Fitting a minibinder to a FabZ family dehydratase

The surface covered by this binder combined helices, the edge of a sheet and nearby loops, with greasy side chains interspersed among polar ones. It belonged to a 3-hydroxyacyl-ACP dehydratase FabZ family protein from an unclassified Streptomyces. The 72-residue minibinder met it with two helices and their connecting loop.

The target, possibly one domain of the protein: MLEHGEIRGRIPHAHPMLHVDRVLEMEPYDLIVTSKAITGSETCYARLGPGVGQPALRYPPSLLIESWGQGGALLWLERERTRGDAAGDAPVLAALRDITFHRGVHPGDTLRHTVRIDQYTASGVIMSGETRCEGNLVAEVGYALAVLRPSAGLV

The starting binder: MSLFDEAFDLLVKVSLKKKKPDSAKMLSYFQQFVLAKQLYEEGKVSKEKVEKFFKKAIKYYKKELKEVEKEQ

Backbone model:
């Protein structure tokens, strides 16, 4: 288990784009389970006024998947760190397929992300997994291809 | 930075209107967006390169927003 203070610096993400609060489980090279609490103070809600209803407070699906993917980045960079290969490189998604959303989540909910590395390739990893809230299925990712990009190689 | 805030606001707008986070390109910009800000703060990339990246992201998200709004 990693607390948030231990997560900072393990991936290049920082406020307001670091969306992993805890690592609950890690099976090296294979699987990570993370958590992300959704609050009323999320930056995605910064421009909402008083009186908005629950549909306006739905946590954005793209940020949910980013939070899931940051768990994958933690898992992959831990492997690369032990191999000495990850200096300066950052994981980015190259392909994403078979995403299903089953329900919305809102302030007060806590996301539980599971990320599995299904295959290591020459240039990246193929991952899959899901997100749950209080045991209920929120989202599924059937296929995500991640690659490392050099830090100086911004596209 | 105002370019960062503008790009982030557009990302949130597109995300809220789309029922699915539906392309690797959208999320790749999102992840490189985080990386670009971090690298600039660490002094590893120039201000000009970071600004060019954010302008490219803004252009991309504006196009995506227009397409999502046509579908509604």
């Amino acid at each position: 288990m990693l607390e948030h203070g231990e997560i900072r610096g393990r991936i290049p993400h920082a406020h307001p784009m670091l969306h992993v609060d805890r690592v609950l489980e890690m099976e090296p090279y294979d699987l990570i389970v993370t958590s992300k609490a959704i609050t009323g103070s999320e930056t995605c809600y910064a421009r909402l006024g008083p009186g908005v209803g629950q549909p306006a407070l739905r946590y954005p699906p793209s940020l949910l998947i980013e939070s899931w993917g940051q768990g994958g980045a933690l898992l992959w960079l831990e492997r690369e760190r032990t191999r000495g290969d990850a200096a300066g490189d950052a994981p980015v998604l190259a392909a994403l397929r078979d995403i299903t959303f089953h329900r919305g989540v809102h302030p007060g909910d806590t996301l539980r992300h599971t990320v599995r590395i299904d295959q290591y390739t020459a240039s990246g990893v193929i991952m899959s997994g899901e997100t749950r809230c209080e045991g209920n299925l929120v989202a599924e990712v059937g296929y995500a291809l991640a690659v490392l990009r050099p830090s100086a190689g911004l596209v | 930075m105002s370019l960062f805030d503008e790009a982030f606001d557009l990302l949130v707008k597109v995300s809220l209107k789309k029922k699915k986070p539906d392309s690797a390109k959208m999320l790749s910009y999102f992840q490189q967006f985080v990386l670009a800000k971090q690298l600039y703060e660490e002094g590893k990339v120039s201000k000009e390169k970071v600004e060019k990246f954010f302008k490219k992201a803004i252009k991309y998200y504006k196009k995506e927003l227009k397409e999502v709004e046509k579908e509604q």

Every structure and every verdict on binding came from computation, not measurement. Each mutant was built on, and compared with, the best design so far, the incumbent.

The first mutation put alanine in place of Val34, a second-helix residue resting on the target's His13 and Met17. Predicted affinity held about steady, and the starting design stayed. Alanine kept Met17 but lost His13, suggesting that the latter contact was worth little.

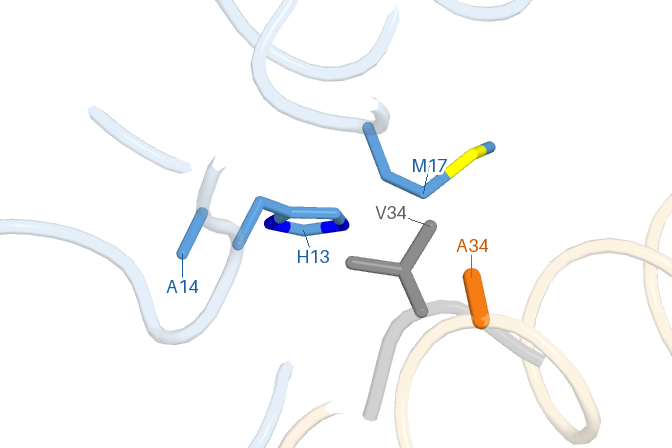
Alanine in place of Val34 near the target's His13, Ala14 and Met17, with the old side chain gray, the new one orange and target residues blue. Here and below, any dashes link polar atoms that lie close in one sampled model; the description keeps to bonds found in a majority of the models.

Nearby, isoleucine went in place of Ala36, which grazed the target's Leu154. On its own, this appeared roughly binding-neutral in the model and was not kept. Isoleucine reached the target's Val155, but that greasy contact apparently added little.

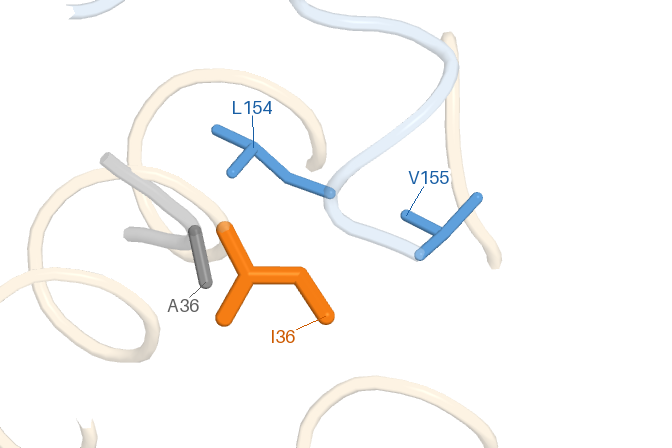
Isoleucine in place of Ala36, with the target's Leu154 and Val155.

Next came tyrosine in place of Phe8 together with methionine in place of Tyr29. Phe8, in the first helix, lay against the target's Met17, Thr43 and Cys44, while Tyr29 had no lasting contact. The pair was a predicted improvement and became the incumbent. Tyr8 kept the old packing, added the target's Leu63 and hydrogen-bonded to the Cys44 backbone, while Met29 stayed off the target. The binder's Gln38 also gained a hydrogen bond to the target's Pro12 backbone. The new hydroxyl was a plausible cause, but neither mutation was tested alone.

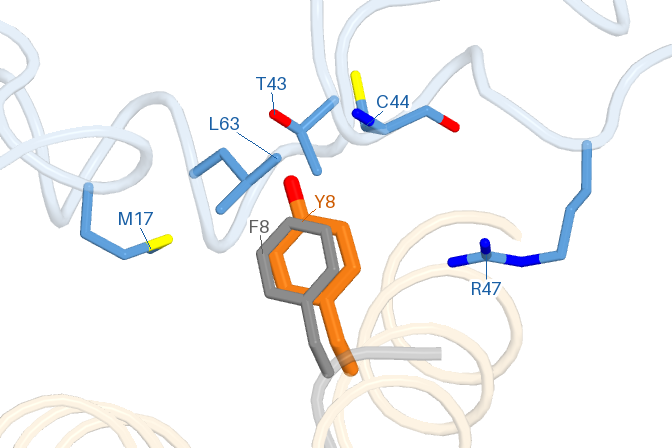
Tyrosine in place of Phe8, with the target's Met17, Thr43, Cys44, Arg47 and Leu63.

Another mutant combined valine in place of Pro21 with lysine in place of Phe30. Pro21, in the connecting loop, touched the target's Ile99 and Phe101, and Phe30, in the second helix, covered its Met17, Leu63 and Glu66. This mutant was predicted to bind far less tightly than the incumbent. No reliable bound structure emerged. Trading a well-packed ring for a charge may have been costly, though the valine could have contributed.

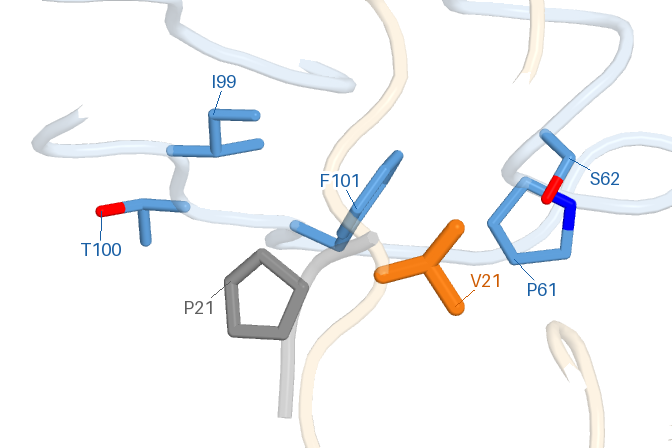
Valine in place of Pro21, overlaid on the earlier design's pose, with the target's Pro61, Ser62, Ile99, Thr100 and Phe101.

Lysine in place of Asp5, a first-helix residue just brushing the target's Arg47, was then examined alongside glutamate in place of Phe30, the ring on Met17, Leu63 and Glu66. Computed binding was greatly diminished, and the binder could not be placed with confidence. Either mutation might have brought like charges together, the lysine with Arg47 or the glutamate with Glu66.

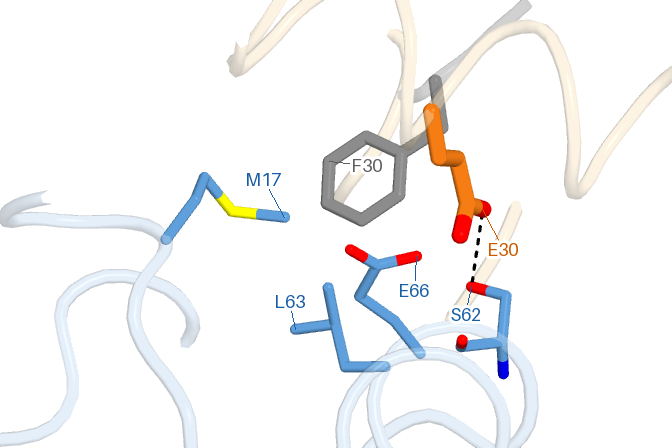
Glutamate in place of Phe30, with the target's Met17, Ser62, Leu63 and Glu66.

Back in the loop, leucine went in place of Pro21, which sat on the target's Ile99 and Phe101. Affinity was expected to increase, and this mutant took over. Leucine held those contacts and extended to Ile65 and Leu96, probably filling the hydrophobic patch better than the compact proline had.

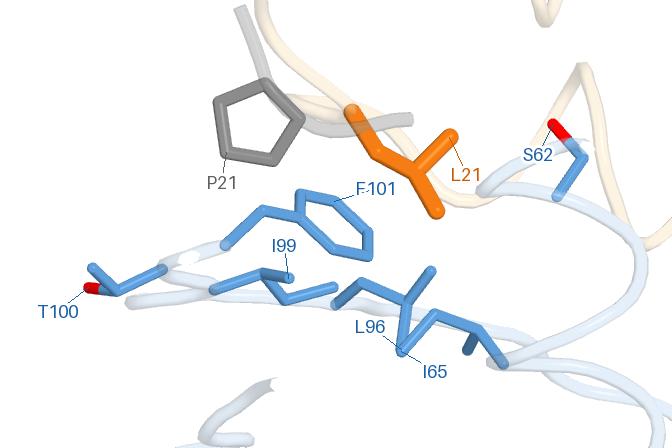
Leucine in place of Pro21, with the target's Ser62, Ile65, Leu96, Ile99, Thr100 and Phe101.

The binder was next modified with lysine in place of Leu27 and isoleucine in place of Val45. Leu27, in the second helix, nestled against the target's Ser62, Ile65, Leu93 and Leu96, whereas Val45, in a later loop, made no consistent contact. Predicted affinity fell steeply, and the model found no convincing way to dock the binder. A charge among greasy side chains was the likelier cause, although the two mutations were not separated.

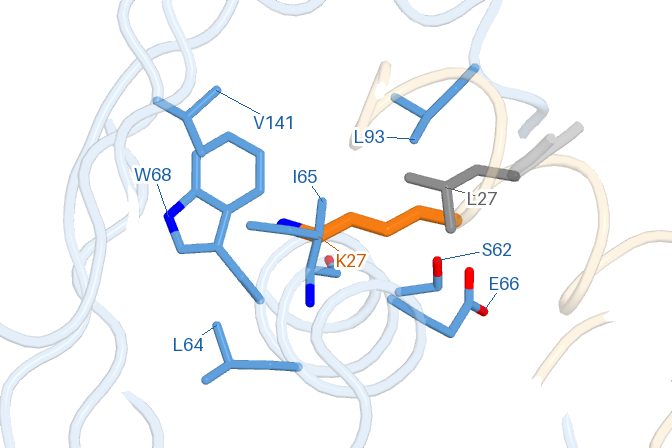
Lysine in place of Leu27, overlaid on the earlier design's pose, with the target's Ser62, Leu64, Ile65, Glu66, Trp68, Leu93 and Val141.

Then came glutamate in place of Leu21, which spanned the target's Ile65, Leu96, Ile99 and Phe101. By itself, it appeared to disfavor computed binding strongly. Only the Ile99 contact survived, and the binder's Ala24 and Leu27 lost touch with the target's Ala94 and Leu93, respectively. This oily patch probably could not compensate a carboxylate for giving up water.

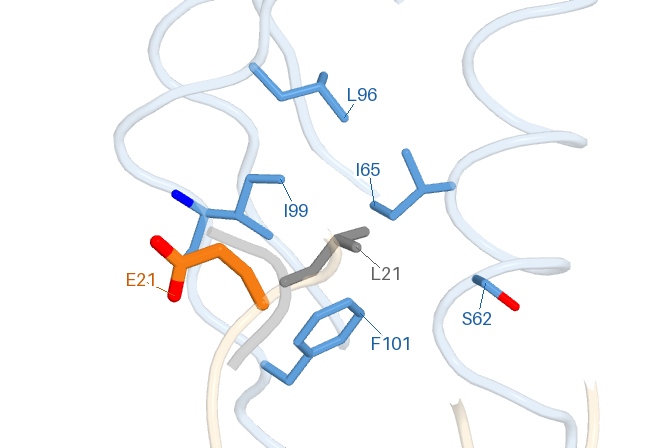
Glutamate in place of Leu21, with the target's Ser62, Ile65, Leu96, Ile99 and Phe101.

Tyrosine was introduced in place of Asp5, still only skimming the target's Arg47. It was a setback for predicted binding. The ring found the target's Thr43, but the binder's Met1 left Arg47 and its Leu21 left Leu96. A negative charge near the arginine may have been useful even without close contact.

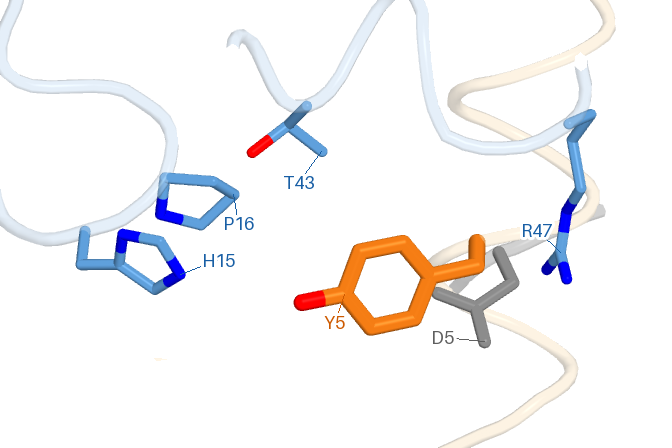
Tyrosine in place of Asp5, with the target's His15, Pro16, Thr43 and Arg47.

In the second helix, histidine went in place of Gln31, which hydrogen-bonded to the target's Glu66 and the backbone of its Leu93. This mutant was expected to bind less tightly than the incumbent. Histidine kept the Glu66 bond and touched Met17 but missed the backbone, suggesting that glutamine's flexible amide was better at serving both partners.

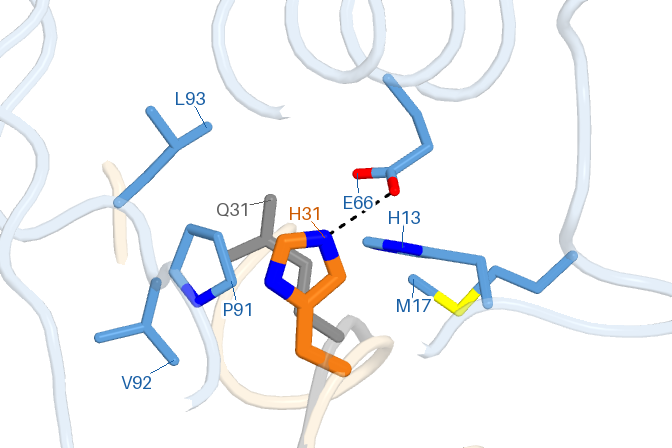
Histidine in place of Gln31, with the target's His13, Met17, Glu66, Pro91, Val92 and Leu93.

Lysine in place of Gln31, the same link to Glu66 and Leu93, was also examined. Modelled binding was sharply reduced. Rather than pairing with Glu66, lysine lost both hydrogen bonds and lay on the target's Val92, near its like-charged Arg149. The binder's Leu21 also slipped off much of its patch. The site seemed to need precise hydrogen bonding more than positive charge.

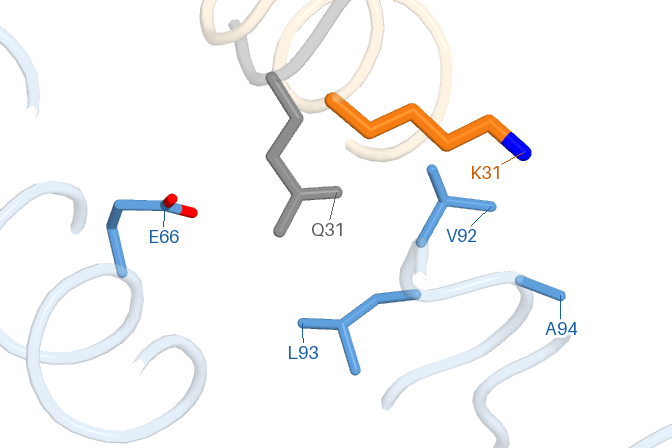
Lysine in place of Gln31, with the target's Glu66, Val92, Leu93 and Ala94.

In the first helix, tyrosine went in place of Leu11, which hardly reached the target's Ser62 and Leu63. Affinity was predicted to rise, and this became the incumbent. Tyrosine lay against both residues and hydrogen-bonded to the side chain and backbone of Ser62. Its longer reach and polar tip probably outweighed small losses elsewhere, including the contact of the binder's Leu21 with the target's Leu96.

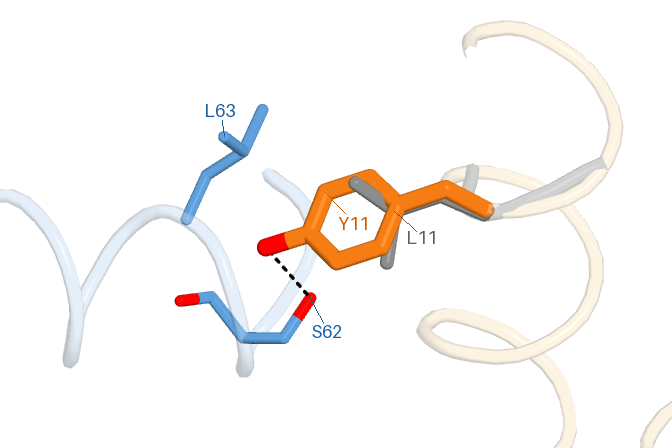
Tyrosine in place of Leu11, with the target's Ser62 and Leu63.

One position along, the binder received asparagine in place of Val12, which rested on the target's Cys44 and Pro60. Its computed affinity dropped a long way. Asparagine touched the same residues, so local contacts did not explain the drop, although a salt bridge that the binder's Asp5 had by then formed with the target's Arg47 disappeared. An amide may have been poorly suited to this nonpolar spot, or to the helix itself.

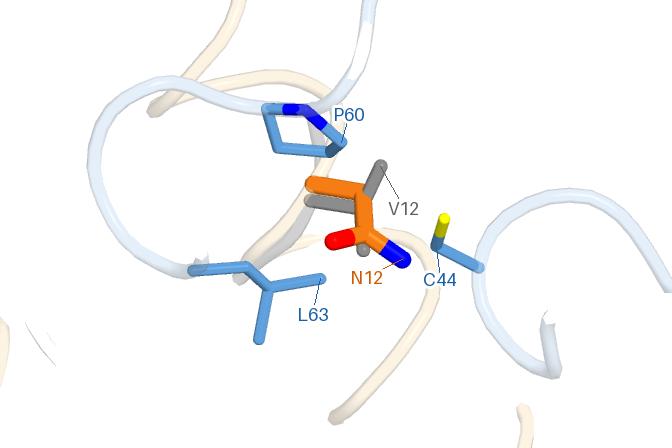
Asparagine in place of Val12, with the target's Cys44, Pro60 and Leu63.

Phenylalanine in place of Gln31 altered the residue bonded to the target's Glu66 and Leu93 backbone. Taken alone, it weighed heavily against predicted binding. The ring pressed on Ile65, Glu66, Leu93 and Leu96, but the binder shifted and its Asp5 lost the salt bridge. Extra packing apparently could not replace the hydrogen bonds.

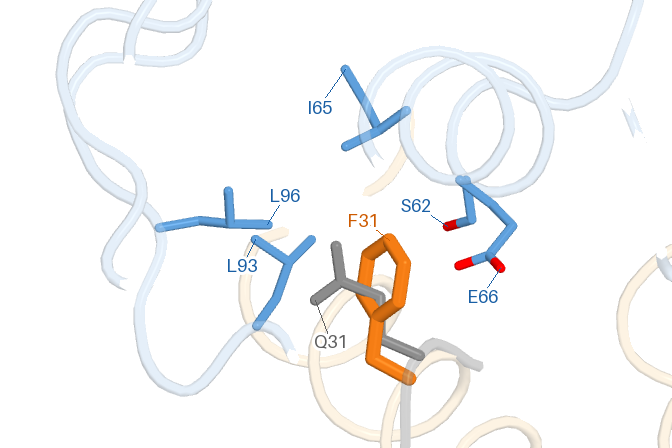
Phenylalanine in place of Gln31, with the old binder overlaid on the new pose, beside the target's Ser62, Ile65, Glu66, Leu93 and Leu96.

Tyrosine was introduced in place of Phe30, now lying on the target's Leu63 and Glu66. It was a roughly neutral change for predicted binding, and the incumbent stayed. The ring kept its packing and the hydroxyl bonded to the target's His19, perhaps only repaying the cost of leaving water.

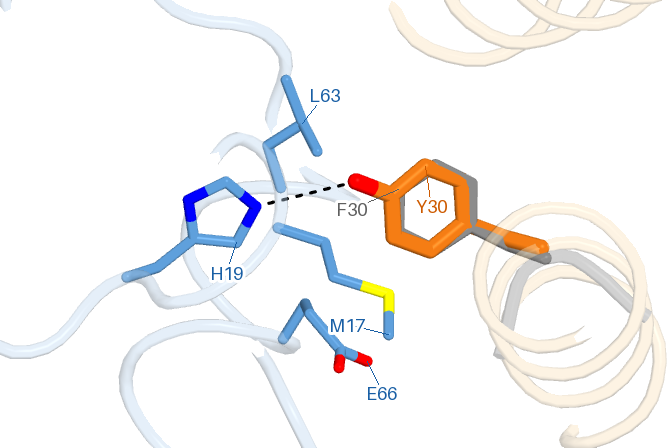
Tyrosine in place of Phe30, with the target's Met17, His19, Leu63 and Glu66.

Tyrosine also went in place of Ser15, a first-helix residue hydrogen-bonded to the side chain and backbone of the target's Ser62. This mutant was predicted to bind much less tightly, and no trustworthy complex was obtained. There was probably no room for a ring where serine had fitted so closely.

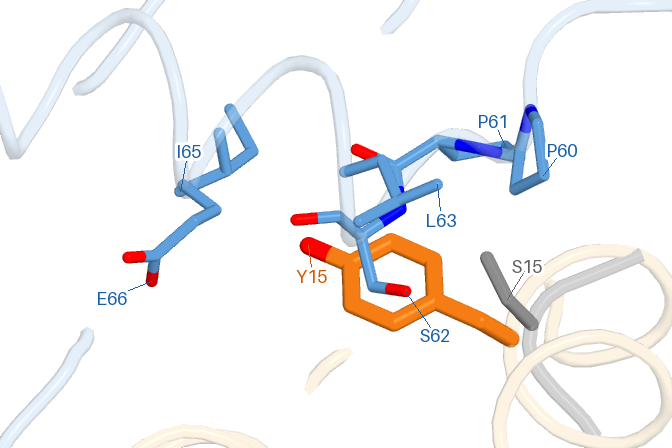
Tyrosine in place of Ser15, overlaid on the earlier design's pose, with the target's Pro60, Pro61, Ser62, Leu63, Ile65 and Glu66.

The best design overall carried tyrosine in place of Phe8, tyrosine in place of Leu11, leucine in place of Pro21 and methionine in place of Tyr29. It was predicted to bind far better than the starting design, with a confidently modelled interface.

Its sequence: MSLFDEAYDLYVKVSLKKKKLDSAKMLSMFQQFVLAKQLYEEGKVSKEKVEKFFKKAIKYYKKELKEVEKEQ

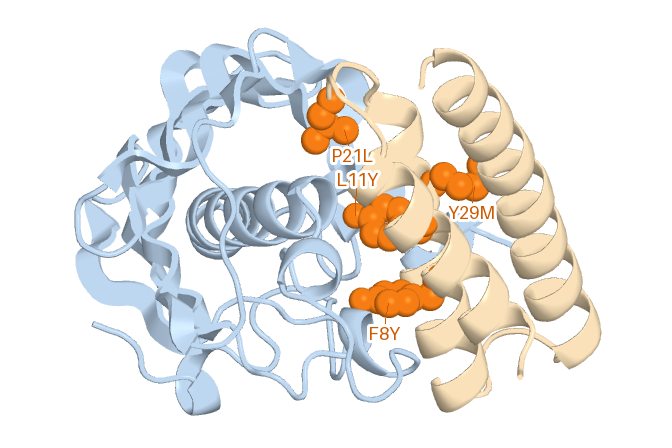
The final complex, with the target pale blue, the binder pale orange and side chains that differ from the start as orange spheres.

The predictions favored a binder with a greasy center and well-placed hydrogen bonds. On the hydrophobic side, that meant leucine at 21 against the target's Ile65, Ile99 and Phe101, valine at 12 against Cys44 and Pro60, and, less certainly, leucine at 27 against Leu93 and Leu96. Either phenylalanine or tyrosine served at 30. On the polar side, they favored glutamine at 31 linking Glu66 to the Leu93 backbone, tyrosine at 11 and a small serine at 15 holding Ser62, aspartate at 5 near Arg47, and probably tyrosine at 8 reaching the Cys44 backbone. Binder positions 34 and 36 were indifferent to the changes tried. The predictions argued against charged or amide side chains on the greasy patches, bulk at 15, and every replacement tried for Gln31, even one that offered more packing.